User: How does this antibody Fv sit on its target, a Bacillota ubiquitin Mut7-C domain-containing protein?

Target: MLITIELKGQLIWCVDKKKTIPIETFEGNLKDLIILLRLPESEIGMILVNQKKEPLSYCVKDNDHIIIVPVVGGG

Starting design: VH: QVQLQQSAAELARPGASVKMSCKASGYTFTLFDMHWVKQRPGQGLEWIGYIDPEDGETEYNQNFKDKTTLTADKSSSTAYMQLNSLTSEDSAVYYCARSVYFQPLNYWGQGTLVTVSA VL: DIVLTQSPASLAVSLGQRATISCRASESSINNTFFGFNWFQQTPGQPPKLLIYGASFLKSGVPARFSGSGSGTDFSLNIHPMEEDDTAMYFCQQRLGYIWTFGGGTKLEIK

A model of the two together, with the target as the first chain:
């Protein structure tokens, strides 16, 4: 499986300062993915898969382009 | 289909050098790091280092820094490892293995046996 | 220096029973980094094969009887039920920054 992950804002610090990461070795849902990436769930505002908002239960598919967007605003 | 084809076994004398190859196919060679791993007979795995074939940048295990030289040839999609000043401690199987962005070593070559004998 | 200490060095397990292999990392203050802890299987005459990545994620095509757990400095690989094909060497592997380290290995065989 090959997927592409694009991290926005401060989230890039969680993944060795890479904005866009190809991932070759992964199977699971979006919750599994953020755990693998060491991304704290509380810092994630939303996740887009192929430009569509998806829940953490979404099962990742080959060639998915995943954009992880941090929470914005007050806190 | 990703494949890593390693060069044939080497027989060498103490003090000599050997250079082995790892030819990659089935993917874009310059987008992935190439690692080298040593395994002496009946023993564990030792990470030697890796090379980024795009720009030739390397990282070495400190124990191998003066023993080994890693290079890559983009035009032939081939990574090389040279072992210098051979001793019997260098007798081992040497594997190449591929990674990207620190992801696991998922693809391995078949290994090159180096035998150092007087 | 990073050291991975595997235990036991050798393990014999009856068919159908549970095998547990432990790995302890010498660097304790840092949690798992991105893909930072992995398990490999090696049968004689073959290169190592990835089983578990990111401490607990099963590599595609690996039977579900394999599982990994742990965090920080203490990790384990479980095989249940034990089958004949599981006779092999097993290695833990840690990555911290740019440095890759393997454990000393565990020989697993049928009792």

Model: All structures and binding effects here are computed and would need experimental testing. Numbering is sequential along each chain, and residues not marked VH or VL are the target's.

CDR-H3 lies along the strand around P22, with VH Y101 packing there, VH Q103 hydrogen-bonding to its backbone and VH R98 forming a salt bridge with E24. VL F35, Y53 and F57 surround helix residue L36, while VL F34 rests on V15 and L37.

User: Does VH V100L + VL R95Y make the binder stick better?

Model: Yes, predicted binding improves, and this becomes the working design. VH V100 only grazes P22, whereas the longer leucine reaches both P22 and E24. VL 95 gives up a faint contact with D16. The added packing may explain the gain, though neither mutation is tried alone.

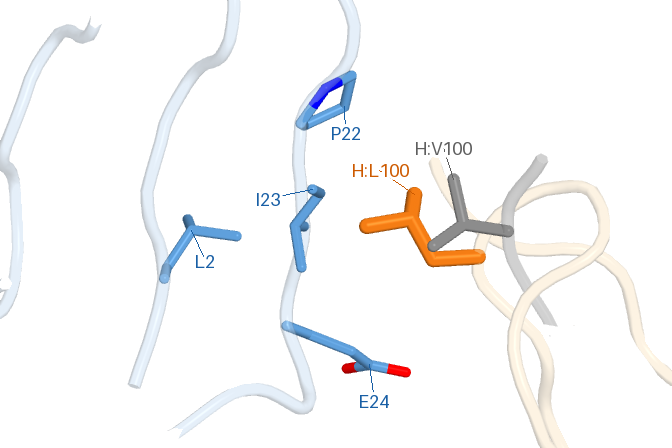
VH V100L near P22 and E24, with the old side chain gray, the new one orange and target residues blue. These views use one predicted model apiece and draw its polar contacts as dashes; only those that persist from model to model count as bonds in the text.

User: Does VL F35T + VL G36M make it less effective?

Model: No, it is predicted to bind more effectively, and both mutations carry forward. VL 35 leaves I23 and L36 for R38, and the new methionine covers L36. VH F102 gains I21 and L37, although VH L100 and VL F34 lose some packing. Redistributing the bulk seems to suit this hydrophobic patch.

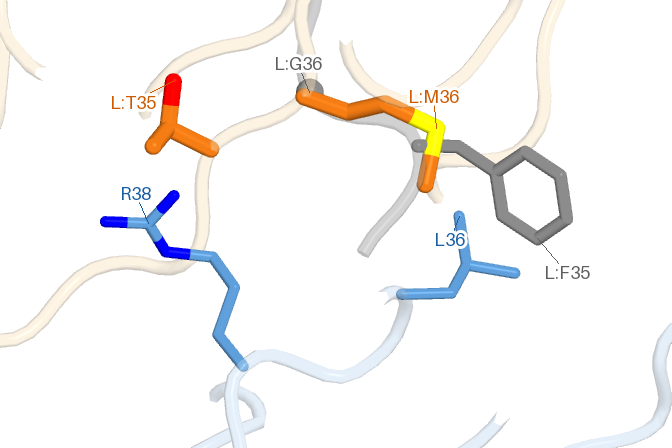
VL F35T + VL G36M with L36 and R38, the old binder overlaid on the new pose.

User: What affinity change is expected for VH N106T + VL T33S?

Model: A predicted increase, so both join the working design. VH N106 only brushes T25, while threonine hydrogen-bonds to it, a plausible source of the gain. VL 33 stays marginally in touch with D16.

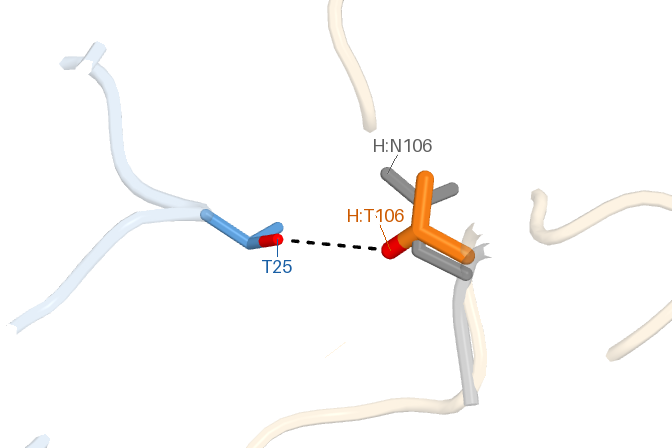
VH N106T beside T25.

User: Hypothetically, would VH Q103L + VL F57L make binding worse or better?

Model: Far worse in the model, so the working design stands. The variant has no reliable pose. Leucine cannot reproduce the hydrogen bonds from VH Q103 to the backbone of P22, E24 and T25, and it offers less surface than VL F57 spreads over D32, I35 and L36. Either loss could matter.

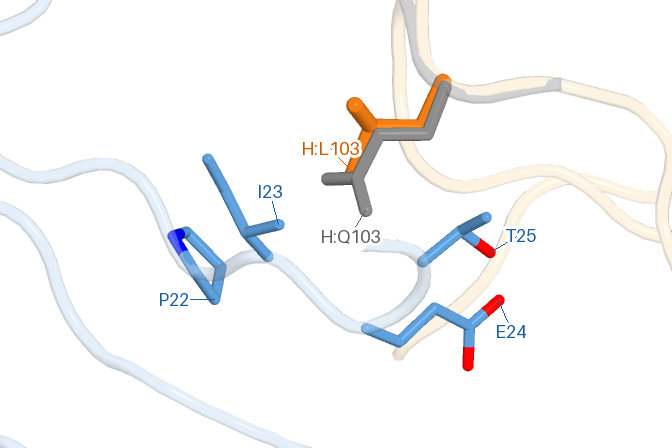
VH Q103L overlaid on the earlier pose, with P22, I23, E24 and T25.

User: Would VH L31K + VL S29D tighten binding?

Model: Yes, the prediction improves, and both are kept. Neither position holds a steady contact with the target before or after, so the contacts leave this gain unexplained.

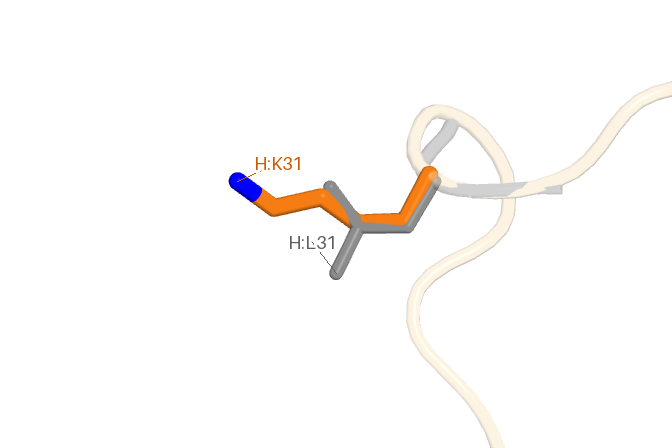
VH L31K, with no target residue near enough to draw.

User: Does VH F102L + VL T35P weaken the binder?

Model: Yes, predicted binding falls sharply, and the variant is dropped. No dependable pose emerges. VH F102 spans V15, I21, I23 and L37, which leucine may be too small to cover. Proline could also distort CDR-L1 where VL T35 meets R38.

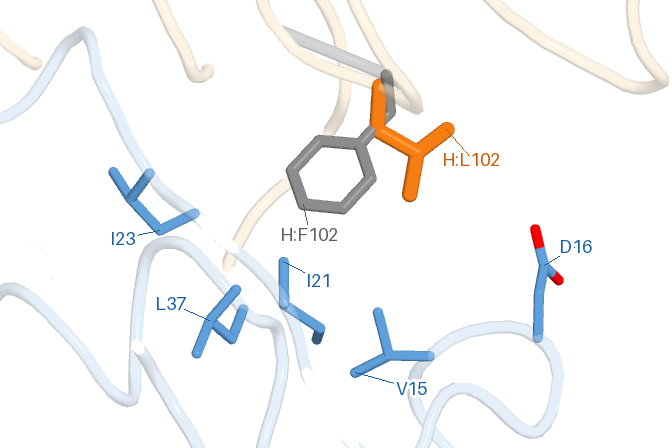
VH F102L overlaid on the earlier pose, with V15, I21, I23 and L37.

User: How should affinity change with VH E54G + VL N32G?

Model: No change to speak of is predicted, so the working design stays. VH 54 has no steady contact either way, and VL 32 goes from skimming D16 to skimming W13 and D16. Apparently neither side chain contributes much.

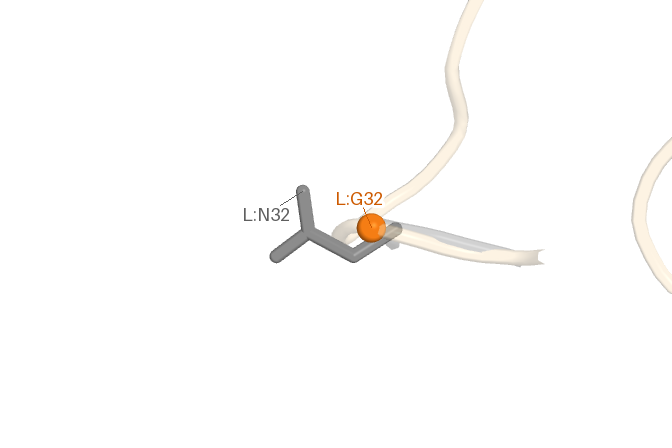
VL N32G, with no target residue within drawing range.

User: Would VH E54G + VL S56M be better or worse?

Model: Neither, by prediction, and the pair is not adopted. VH 54 again stays clear of the target. The methionine reaches I35, which serine does not, but this extra hydrophobic contact brings no evident benefit.

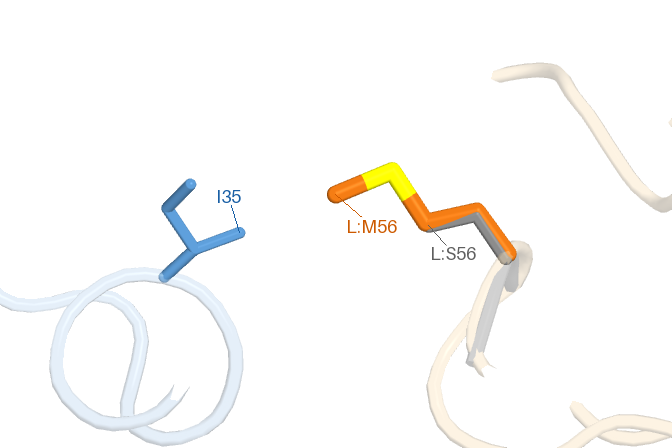
VL S56M beside I35.

User: Does VH P104T + VL F34Y help it stick?

Model: No, modelled binding gets worse, so neither is kept. Tyrosine preserves the contacts of VL F34 and adds a hydrogen bond to the L36 backbone. Threonine loses the packing of VH P104 on T25 and may loosen CDR-H3. That could outweigh the new bond, though the tyrosine may carry its own cost.

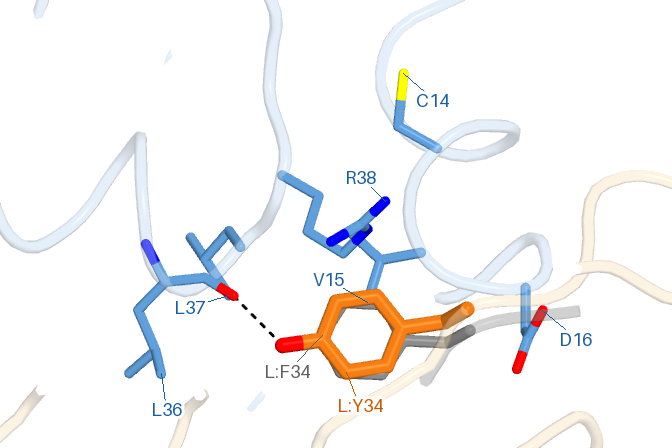
VL F34Y among V15, D16, L36, L37 and R38.

User: Is the binder less effective with VL F34Y + VL T35F?

Model: Yes, much less in the prediction, and the working design is unchanged. Restoring phenylalanine at VL 35 recovers I23 and L36, but VH F102 loses V15, I21 and I23, and VL Y34 retains only V15. Since tyrosine keeps its contacts in the previous variant, I suspect the added ring at VL 35 crowds its neighbors.

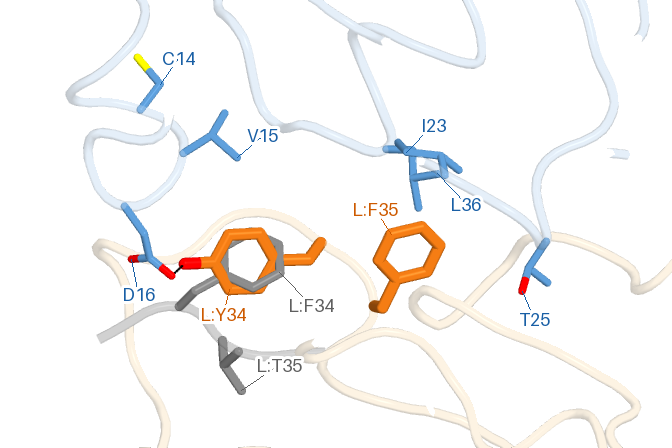
VL F34Y + VL T35F with V15, I23 and L36, the old binder overlaid on the new pose.

User: What is the expected affinity change for VH F32R + VL Y53D?

Model: A large predicted decrease, so it is set aside. The model cannot place this variant with confidence. VH F32 scarcely reaches E24, but framework residue VL Y53 packs against T25, F26 and L36 and hydrogen-bonds to the E27 backbone. Aspartate removes that ring and would bring negative charge near E27, making it the likelier cause.

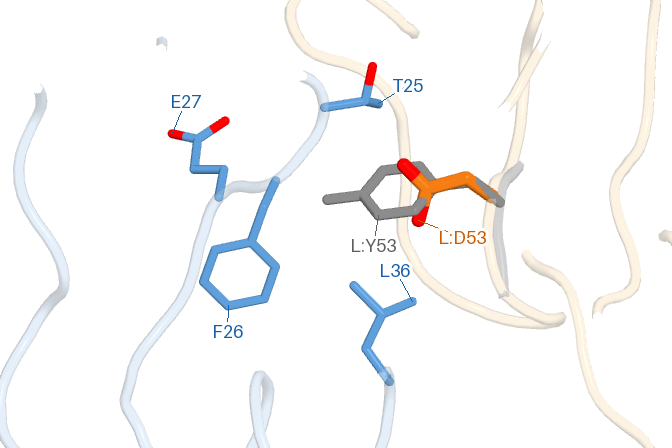
VL Y53D overlaid on the earlier pose, with T25, F26, E27 and L36.

User: Would VL S33N + VL F34L leave binding worse or better?

Model: Much worse, as computed, and both are discarded. VL 33 remains peripheral. Leucine at VL 34 keeps the backbone hydrogen bond to D16 and the packing on R38 but loses V15 and L37, suggesting that it takes a ring to bridge them.

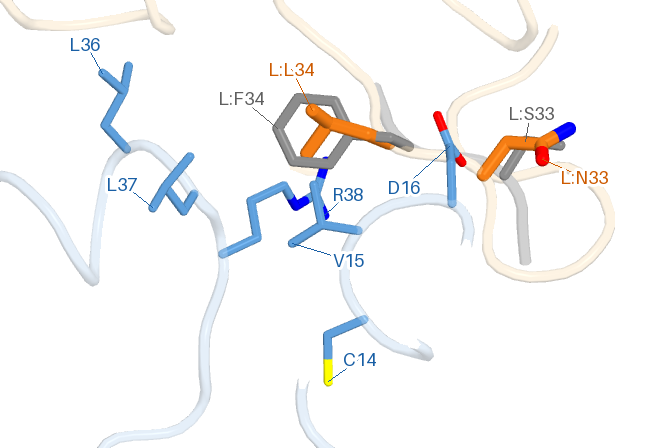
VL S33N + VL F34L near V15, D16, L37 and R38.

User: Does VL F34R + VL Y98D improve binding?

Model: No, it is predicted to be far weaker, and the working design holds. Arginine hydrogen-bonds to the backbone of C14 and L37, but loses V15 and the D16 bond and sits near the positive R38, which probably repels it. VL 98 loses its slight contact with D16, and VH Y101 comes off P22.

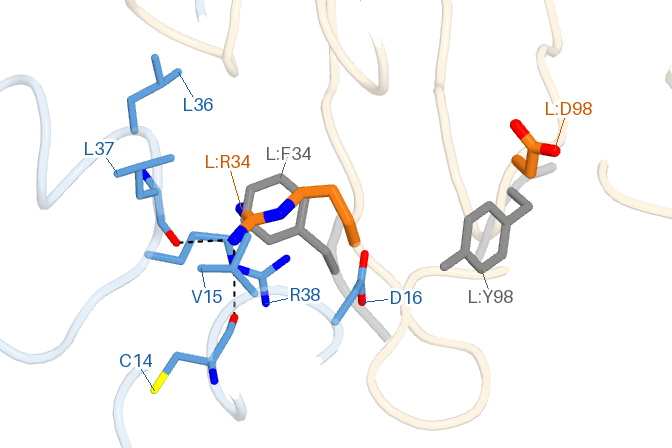
VL F34R + VL Y98D near C14, D16, L37 and R38.

User: Does VH L100G + VH P104N reduce its effectiveness?

Model: Yes, greatly in the model, so neither carries forward. The pose becomes uncertain. Glycine removes the side chain lying on P22 and E24, and asparagine replaces the proline against T25. Both could also make CDR-H3 floppier.

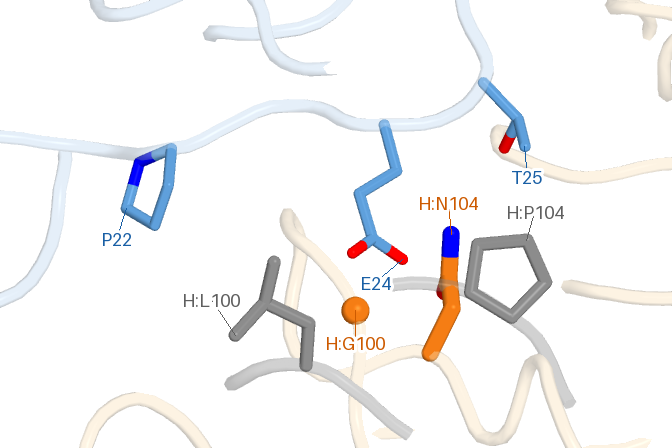
VH L100G + VH P104N with P22, E24 and T25.

User: What should VH R98Q + VL F57I do to affinity?

Model: A steep drop is predicted, and the variant is not kept. It too lacks a trustworthy pose. Neutral glutamine cannot form the salt bridge with E24, and isoleucine replaces the flat ring on D32, I35 and L36. The two effects cannot be separated here.

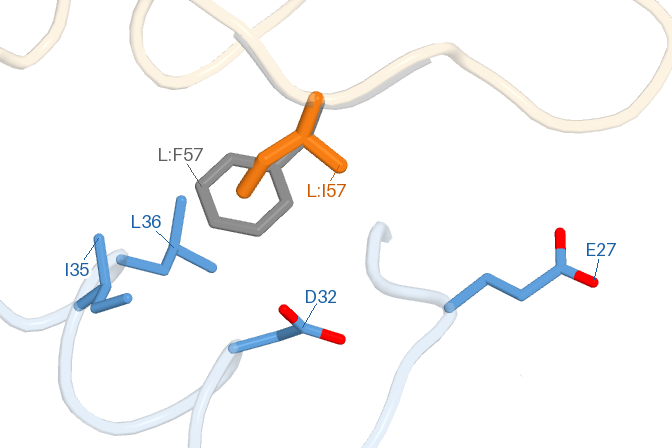
VL F57I overlaid on the earlier pose, with D32, I35 and L36.

User: Which design is best overall?

Model: The one carrying VH L31K + V100L + N106T and VL S29D + T33S + F35T + G36M + R95Y. It has a confidently modelled interface and far better predicted binding than the start.

Its sequence: VH: QVQLQQSAAELARPGASVKMSCKASGYTFTKFDMHWVKQRPGQGLEWIGYIDPEDGETEYNQNFKDKTTLTADKSSSTAYMQLNSLTSEDSAVYYCARSLYFQPLTYWGQGTLVTVSA VL: DIVLTQSPASLAVSLGQRATISCRASESDINNSFTMFNWFQQTPGQPPKLLIYGASFLKSGVPARFSGSGSGTDFSLNIHPMEEDDTAMYFCQQYLGYIWTFGGGTKLEIK

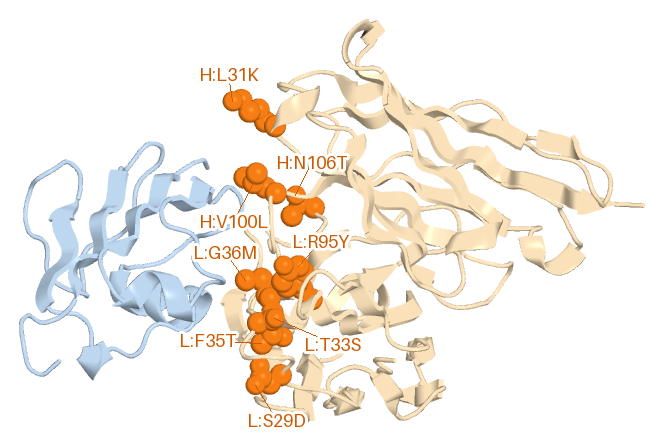
The final complex, with the target pale blue, the binder pale orange and changed side chains as orange spheres.

User: So what does this target want from a binder?

Model: The predictions favor aromatic cover for its hydrophobic surface: VH F102 across V15, I21, I23 and L37, VL F34 on V15 and L37, and VL Y53 and F57 around L36. Beside these, they favor a small VL T35 paired with VL M36. Along P22 to T25, they favor VH Q103 for backbone hydrogen bonds, a positive VH R98 opposite E24, and packing from VH L100, Y101 and P104.

They disfavor shrinking those rings, crowding VL 35, replacing VH P104, and placing like charges near R38 or E27. Because mutations come in pairs, each of these single-position preferences is an inference.